A single glutamate, E in one-letter code, stands out on the surface this nanobody was modelled against. In the computed starting complex, all three of the binder's variable loops (CDR1, CDR2 and CDR3) reached it. Around that one acidic side chain lay greasy patches, a few arginines and a pair of tryptophans. The protein carrying it was a transcriptional regulator of the TetR family from Actinomycetes, a family best known for DNA-binding repressors. The structures and the outcomes below were all computed, not measured, so whether any of these designs really binds is unknown.

Target sequence: MPNSPGRSARSHAAILQAALDLCAERGYSAVTMEAIAQRARVGKPTLYRWWPSKGKLFLAVLTERLGEPYFAIGDTGDLVADLRRWLHGVVDELTDPVLGDVVAWVAGTAQHDTELATILQEQIDNLLSGRNQERIGAGPRDGQLASLEPLLVEDLLVAPLWYRRMISGRPLTRAYADTVLDTLLGIHGTPPSGTAGKAGTAGTAGKAGKAGTAGTAGKAGKDETAEA

Starting nanobody sequence: QVQLQESGGGLVQAGGSLRLSCAVSGSFFFLSFYDWYRQAPGKQRELVASLFLFSSPEYADSVKGRFTITRDNAKNTVYLQMNSLKPEDTAVYYCHASNLLSSRRRPPADYWGQGTQVTVSS

Computed backbone of the complex, before any changes:
């Protein structure tokens, strides 16, 4: 074991923990880099050398706190169950009283800070999203999602959750995530015989996925020619 | 389980260059802290370079200006570019990766590679 692997690592950890503690005490928008430096017992120049901005520091906090289990789809061999568990994790983090606010502020700040947006896309978002796309694409080919691009599956599943968290303010719950997943599965899947009304309703962005003549399709693709 | 695999070591003349690679595999873990250590015969392991995501790299004084640590996220690989090599840089170089804080779903952990030999001849 090295004698001192981590003087820098210990200082980084202290800074990240101070940032989280101050967010819990005051809310993200009230937290300043000066307050973080004071709480972590580091000089302000050292803090700014490591993280030039609050957004970059909190991106590091998110990397450490959210981790792959919350944003990475597991692999138990049952893709639908894995997706459901993953979406419940996304809901839990977006609604966490501290981390949810940090996530929302970092995402919002990235809309106005190109450097932060580039870092988020290149180092965190691409890594996590690439792994999820691999999981979706490597899952059992059971037909439920097999014809959809993995990126589209991921987008359709998380965008409604983000819309509620960032825009509408309607309650974001695990049950809502279940509804989102079940709706995507219903539009893509073939309904059981005798339940056309359900499938029809679910299928349109609509509409049931059962119509199918003239090649109109809901999903860019495919579907309306297969339904009845 | 995370596994780290170093490569790129070898024999080089003083003044030369080598690039070490550390491929990270076996897990979907997102590791945020990466280090290179080295151990010369009869010495303790010493920290050479550190890279935390979104932060400036840190270097031991003995290698500052000559070594550069970088990461390629697409390949999930960390590099150590070693320039202007000196005989005293001769050592086994180890890759180390870790997360600094626990999360609800993942306790703190650290991972080590098996090492790669670098020999710098006079």
């Amino acid at each position: 074991m090295p004698n001192s692997p981590g003087r820098s690592a210990r200082s980084h950890a202290a800074i990240l923990q101070a940032a989280l503690d101050l967010c819990a005490e005051r809310g993200y928008s009230a937290v300043t880099m000066e307050a973080i430096a004071q709480r972590a017992r580091v000089g302000k120049p050292t803090l700014y050398r490591w993280w030039p901005s609050k957004g970059k520091l909190f991106l590091a906090v998110l990397t450490e706190r959210l981790g792959e289990p919350y944003f990475a789809i597991g692999d138990t061999g049952d893709l639908v169950a894995d997706l459901r568990r993953w979406l419940h994790g996304v809901v839990d983090e977006l609604t966490d009283p501290v981390l949810g606010d940090v996530v929302a502020w970092v995402a919002g700040t990235a809309q106005h800070d190109t450097e932060l947006a580039t870092i988020l896309q290149e180092q965190i978002d691409n890594l996590l999203s690439g792994r999820n796309q691999e999981r979706i694409g490597a899952g059992p080919r059971d037909g439920q999602l097999a014809s959809l691009e993995p990126l589209l599956v991921e987008d359709l599943l998380v965008a409604p959750l983000w819309y509620r968290r960032m825009i509408s303010g309607r309650p974001l719950t695990r049950a809502y995530a279940d509804t989102v997943l079940d709706t995507l599965l219903g539009i893509h899947g073939t309904p059981p015989s005798g339940t056309a009304g359900k499938a029809g309703t679910a299928g349109t962005a609509g509409k049931a996925g059962k119509a199918g003549t003239a090649g109109t399709a809901g999903k860019a693709g495919k579907d309306e020619t297969a339904e009845a | 389980q995370v596994q780290l695999q170093e490569s790129g070591g070898g024999l080089v003349q003083a003044g030369g260059s080598l690039r070490l690679s550390c491929a990270v595999s076996g897990s979907f873990f997102f590791l945020s802290f990466y280090d290179w250590y080295r151990q010369a015969p009869g010495k303790q392991r010493e920290l050479v370079a550190s890279l935390f995501l979104f932060s400036s790299p840190e270097y031991a004084d003995s290698v500052k200006g000559r070594f550069t640590i970088t990461r390629d996220n697409a390949k999930n690989t960390v590099y150590l570019q070693m320039n202007s090599l000196k005989p005293e840089d001769t050592a086994v170089y180890y890759c180390h990766a870790s997360n600094l804080l626990s999360s609800r779903r993942r306790p703190p952990a650290d991972y080590w590679g098996q090492g790669t030999q670098v020999t710098v001849s006079s």

Residues were numbered sequentially along each chain as shown, not by an antibody scheme. The glutamate was the target's E64, on a helix with L59, A60 and T63. In the starting model, the binder's S32 (CDR1) hydrogen-bonded to it, F52 (CDR2) lay against it, and L100 and L101 (CDR3) reached it through their backbones. Binder F54 (CDR2) filled a greasy spot formed by the target's L59, A60, T63, I119 and Q123. Binder F28 and F30 (CDR1) covered the region around the target's E68, A72, L127 and R131.

The first step combined four mutations: S to G at position 32, F to V at position 52, F to L at position 54, and S to D at position 102. S32 had held E64, F52 had rested on the target's H12, L16, W51, A60 and E64, F54 had filled its greasy spot, and S102 (CDR3) had made a backbone hydrogen bond to R65. Once this variant was adopted, the binder was predicted to bind the target more loosely, so the starting design remained the best design so far. The model could not place the new side chains reliably, so their contacts can't be read. One plausible reason is that two neighbouring aromatic rings were lost at once.

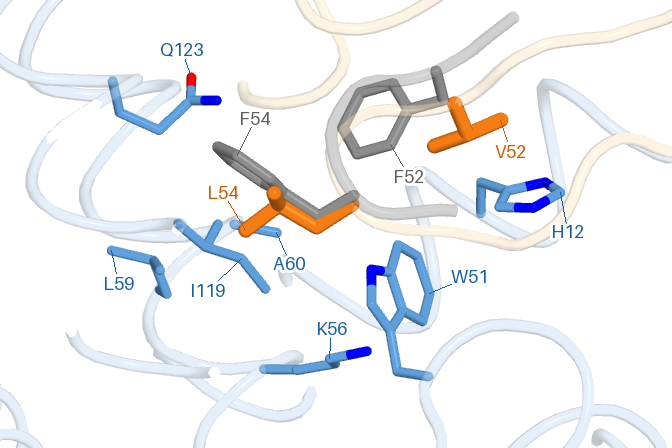
F to V at position 52 and F to L at position 54, with the old side chains in gray, the new ones in orange and target residues including H12, W51, L59, A60 and I119 in blue. Each close-up shows one of several predicted models, with close polar atoms joined by dashes; the text goes by what most predictions agree on, which may be fewer bonds.

The second step changed S to N at position 56 and R to P at position 104. S56 (CDR2) had used its side chain to hydrogen-bond to the backbone of the target's R49, while R104 (CDR3) had no lasting contact. The takeaway for this pair was that predicted binding held steady, and the starting design was kept. N56 preserved the bond to R49 and added a backbone-to-backbone one with W50, but the neighbouring S55 lost its own bond to W50's backbone. That near-even trade may be why little changed.

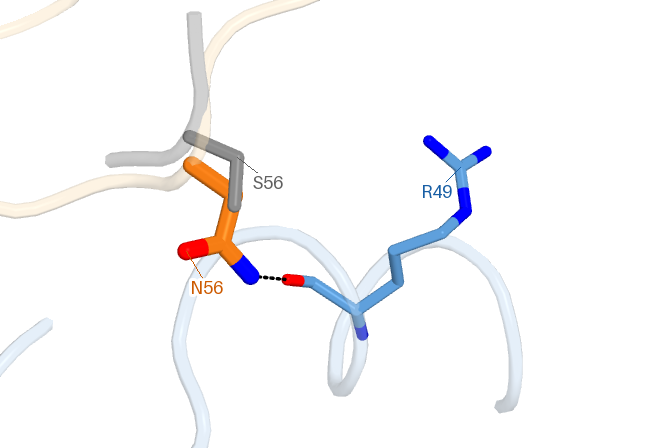
S to N at position 56, beside the target's R49.

The third step brought F to K at position 28, F to L at position 52, N to R at position 99, and S to E at position 103. F28 had lain against the target's A72 and R131, F52 had its broad contact around H12 and W51, and N99 and S103 (both CDR3) had only grazed E64 and R65. The predicted binding was unchanged relative to the best design so far, so none of the four was carried forward. K28 made only slight contact with E68 and R131, and L52 kept H12 and W51 alone. E103, however, formed a salt bridge with R65, an attraction of opposite charges that may have offset the thinner greasy contact.

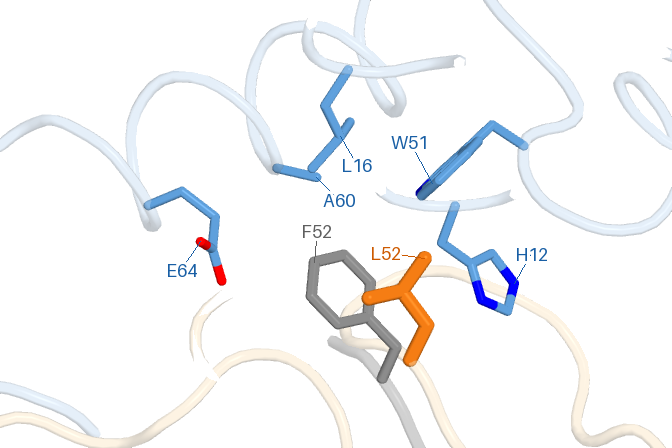
F to L at position 52, near the target's H12, L16, W51, A60 and E64.

The fourth step changed F to T at position 28, F to G at position 30, R to P at position 104, and R to G at position 105. F28 had covered A72 and R131, and F30 had nestled among the target's T63, E68 and L127. R105 (CDR3) had rested on P69 and Y70, although close to the like-charged R174, and R104 touched nothing steadily. With these mutations, the predicted hold of the binder on the target loosened greatly, and the starting design stayed in place. No new contact could be read with confidence. Removing two aromatic side chains from CDR1 probably stripped away much of its greasy surface, though the set can't be separated.

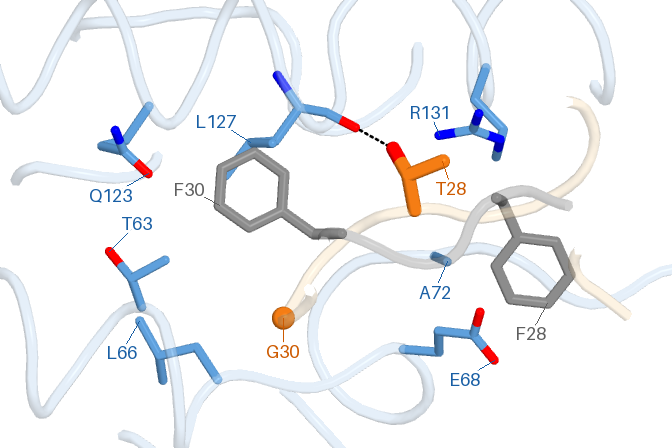
F to T at position 28 and F to G at position 30, around the target's T63, E68, A72, L127 and R131.

The fifth step paired F to W at position 28 with L to Y at position 100. F28 had its contact with A72 and R131, while L100 had sat against the target's A9 and H12, with its backbone bonded to E64. Set against the best design so far, this variant was predicted to be a weaker binder of the target, and it was not adopted. Neither new side chain was placed reliably. Both are bulkier than the ones they replaced, so crowding is a possible reason, but the model doesn't show it.

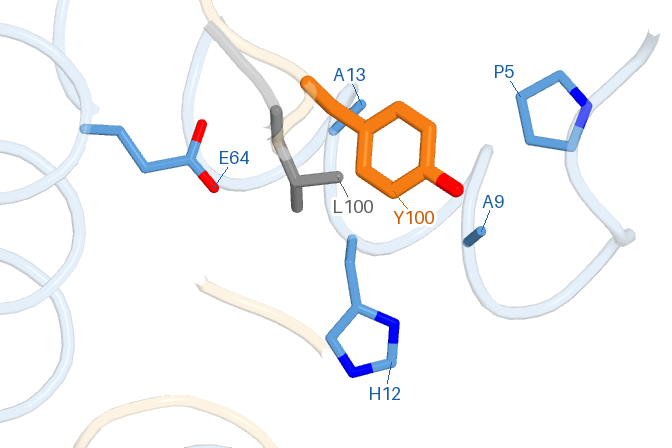
L to Y at position 100, facing the target's A9, H12, A13 and E64.

The sixth step again put W in place of F at position 28, this time with S to W at position 103. The old F28 had touched A72 and R131, and S103 had only brushed R65. This variant was predicted to lose affinity, and the starting design was retained. Yet the contacts looked richer: W28 kept both neighbours and added a backbone hydrogen bond to R131, W103 covered R65 and E68, and binder R106 formed a salt bridge with E68. The whole binder also shifted on the target. These contacts don't explain the loss.

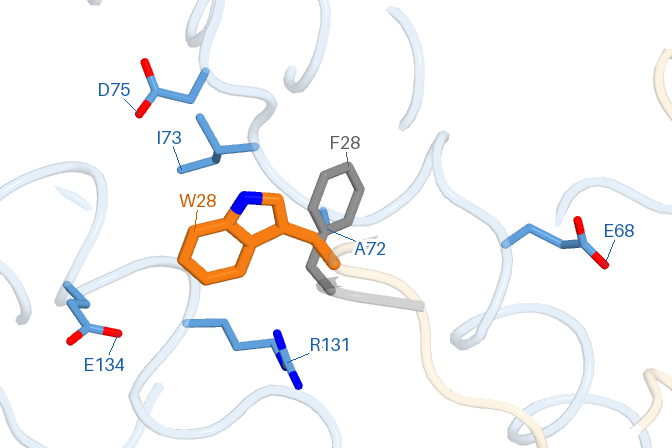
F to W at position 28, near the target's E68, A72 and R131.

The seventh step stayed within CDR2, with F to N at position 52 and L to P at position 53. F52 had spread over H12, L16, W51, A60 and E64, while L53 had made light contact with W51, A60, T63 and Q123. Once the variant was adopted, the binder was predicted to bind the target far more loosely, and it was set aside. The new side chains had no dependable placement. A polar asparagine suits a largely greasy patch poorly, which may have contributed, but the proline's share can't be told apart.

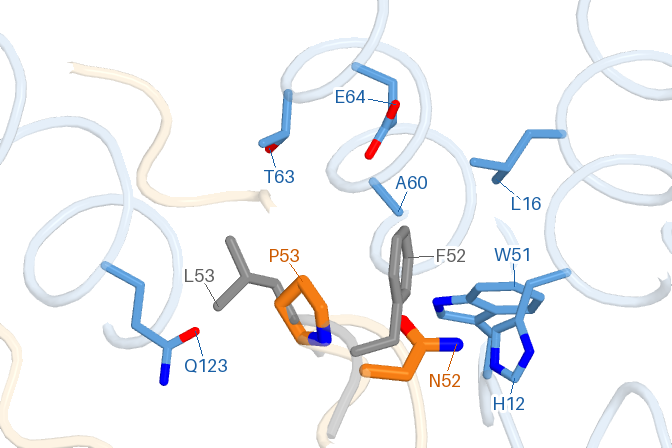
F to N at position 52 and L to P at position 53, laid onto the earlier design's pose beside the target's H12, W51, A60, T63 and E64.

The eighth step changed F to M at position 28, S to N at position 32, F to S at position 52, and S to T at position 103. The old residues had, in turn, covered A72 and R131, hydrogen-bonded to E64, filled the patch around H12 and W51, and skimmed R65. The takeaway was that predicted binding deteriorated badly, and the starting design carried on. Again the contacts could not be read. Serine at position 52 is small and polar where a large ring had been, a likely but unisolated part of the cost.

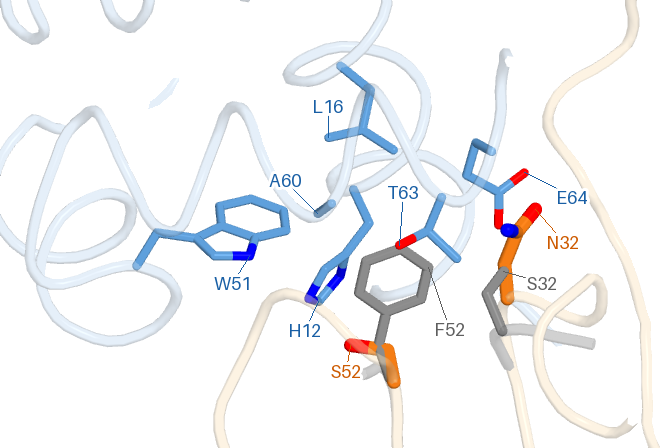
S to N at position 32 and F to S at position 52, laid onto the earlier design's pose near the target's H12, W51, A60 and E64.

The ninth step changed F to W at position 52 and F to I at position 54. F52 had its patch around H12, L16 and W51, and F54 its spot among L59, A60, T63, I119 and Q123. Predicted binding was weakened relative to the best design so far, which therefore stood. The model gave no trustworthy view of either new side chain. W is larger than F and I is smaller, so a poorer fit at one or both positions is a reasonable guess.

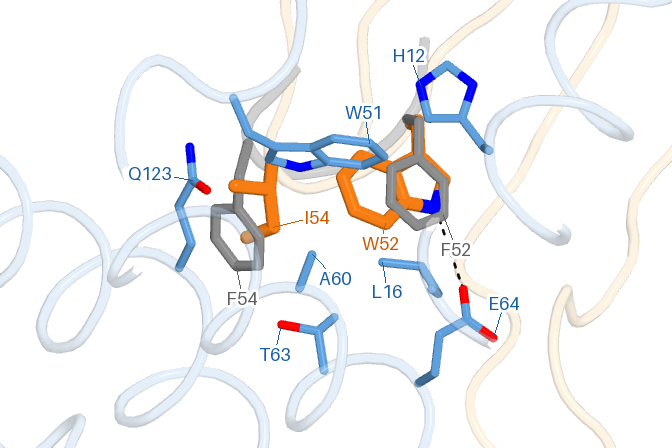
F to W at position 52 and F to I at position 54, among the target's H12, W51, A60, T63 and Q123.

The tenth step combined F to N at position 28, F to H at position 30, F to W at position 52, and R to N at position 104. F28 had rested on A72 and R131, F30 on T63, E68 and L127, and F52 on its five neighbours, while R104 had no steady contact. With these mutations, the binder's predicted hold on the target loosened, and none was kept. N28 and H30 made only faint contact. W52 now met S8 and H12, with a hydrogen bond to H12, but lost the rest of its patch. The more polar CDR1 probably gave up useful greasy contact.

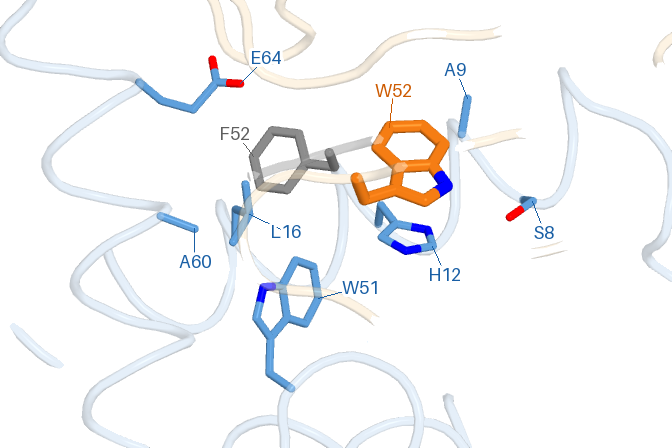
F to W at position 52, near the target's S8, H12, L16, W51 and A60.

The eleventh step placed M at both positions 52 and 54, in each case replacing F. The two rings had covered adjoining patches, one around H12, L16 and W51, the other around L59, I119 and Q123. Set against the best design so far, the variant was predicted to be a weaker binder, and the starting design was kept. M52 held H12, L16 and W51 but lost A60 and E64; M54 held L59, A60 and Q123 but lost T63 and I119. Methionine is greasy but flexible and has no ring, so it may have covered the surface less well.

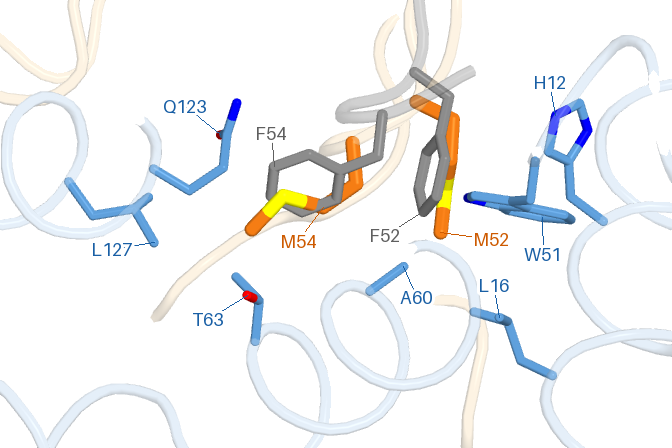
F to M at positions 52 and 54, among the target's H12, L16, W51, A60 and Q123.

The twelfth step changed P to T at position 57 (CDR2) and P to L at position 108 (CDR3). Neither proline had any steady contact with the target. The variant was predicted to gain affinity by a large margin, and both mutations were carried forward in a new best design. T57 and L108 didn't touch the target either, and F52 even lost its contact with L16, so the contacts don't explain the gain. Proline is rigid, and replacing it may have let the loops settle differently, but that is only an inference.

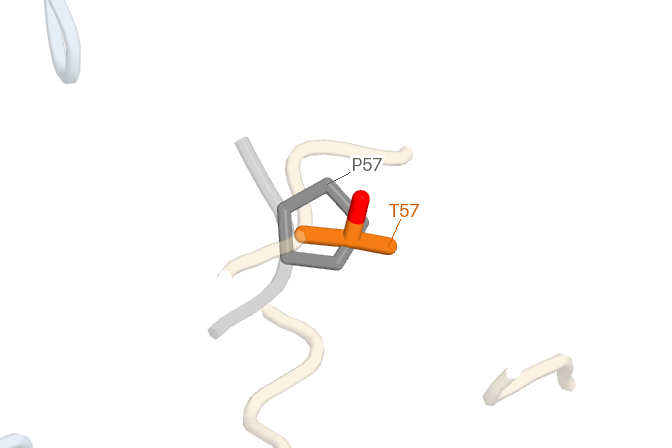
P to T at position 57, with no target residue close enough to be drawn.

The thirteenth step, built on that new best, changed F to S at position 29 and F to I at position 33, both in CDR1. F29 had only lightly touched E68, and F33 had lain against A9. Once the variant was adopted, the binder was predicted to bind the target far more loosely, so the design with T57 and L108 stayed the best. I33 still met A9, S29 grazed L127, the binder shifted, and F54 lost Q123. Trading a large ring for a small polar side chain at position 29 may have hurt, though the pair was not separated.

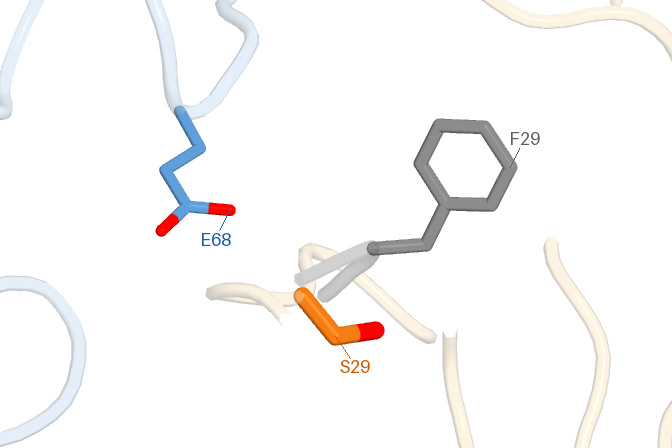
F to S at position 29, near the target's E68.

The fourteenth step changed S to G at position 32, F to V at position 33, L to H at position 53, and S to A at position 98. S32 had bonded to E64, F33 had touched A9, L53 had rested on A60 and T63, and S98 (CDR3) had made no steady contact. The takeaway was that predicted binding improved, and all four mutations joined T57 and L108 in the new best design. G32 now only grazed E64, and V33 and A98 had no steady contact. H53 kept A60 and T63 and gained a hydrogen bond to E64. The binder also shifted, bringing F29 against G67 and L101 against L20, while F30 lost T63 and L127. A polar histidine meeting an acidic glutamate may have helped, but it was not tested alone.

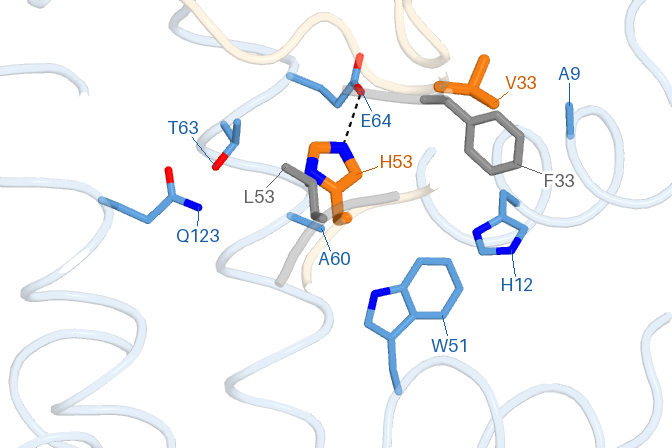
F to V at position 33 and L to H at position 53, near the target's A9, A60, T63 and E64.

The fifteenth step changed F to Y at position 52 and L to M at position 101. In the current best, F52 rested on S8, A9 and H12, while L101 lay among L16, Q17, L20, V61, E64 and R65, with its backbone bonded to E64. Predicted binding was unchanged relative to the best design so far, and neither mutation was adopted. Y52 kept its neighbours and added a hydrogen bond to the backbone of A9, and M101 kept every contact L101 had. Both swaps were close in size and character, which fits the steady result.

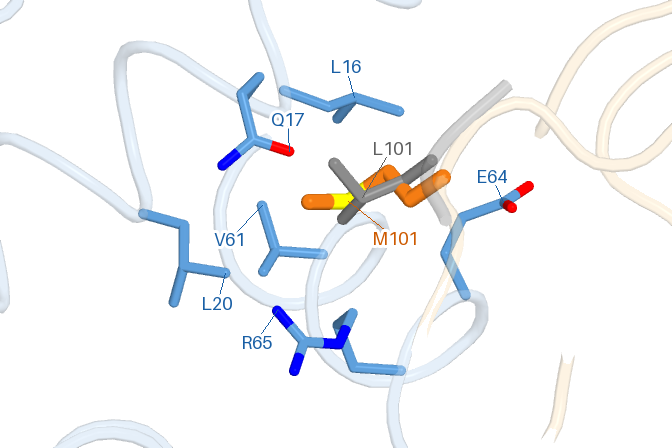
L to M at position 101, among the target's L16, Q17, L20, V61, E64 and R65.

The overall best was the design from the fourteenth step, carrying G32, V33, H53, T57, A98 and L108. It was predicted to bind far better than the starting design, though its modelled interface deserves only moderate confidence.

Final nanobody sequence: QVQLQESGGGLVQAGGSLRLSCAVSGSFFFLGVYDWYRQAPGKQRELVASLFHFSSTEYADSVKGRFTITRDNAKNTVYLQMNSLKPEDTAVYYCHAANLLSSRRRPLADYWGQGTQVTVSS

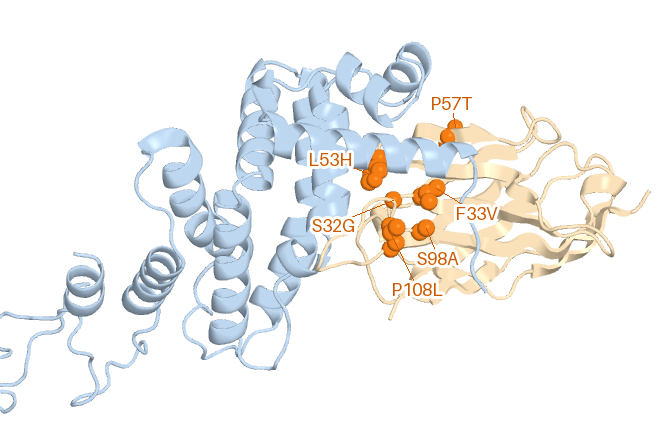
The whole final complex, with the target in pale blue, the binder in pale orange and the side chains that differ from the start as orange spheres.

For this target, the predictions favor a greasy core framed by a few polar contacts. In CDR2, F54 sat against W51, L59, A60 and I119, and every set that replaced it, with L, I or M, was predicted to be weaker. Each also changed position 52, so the blame is shared. Position 52 favored a ring of moderate size: Y held steady, and so did L in a mixed set, while sets with V, M, W, N or S fared worse. In CDR3, L100 and L101 supplied greasy side chains and backbone hydrogen bonds to E64. M was tolerated at position 101, while Y at position 100 appeared only in a weaker pair.

In CDR1, F28 and F29 covered the area around E68, A72 and L127. No replacement at position 28 brought a predicted gain, although K appeared in a set that held steady, and S at position 29 belonged to a much weaker pair. Polar groups seemed to suit the acidic and basic spots: H53 toward E64, S27 toward E68, and E58 toward R49. An acid at position 103 could pair with R65, but its set only held steady.

What the predictions disfavor is thinning out the aromatic side chains at several positions at once, or putting small polar residues where F52 sat. They also caution against judging by contacts alone: W28 and W103 added contacts in a weaker design, while the largest single gain came from replacing two prolines that never touched the target.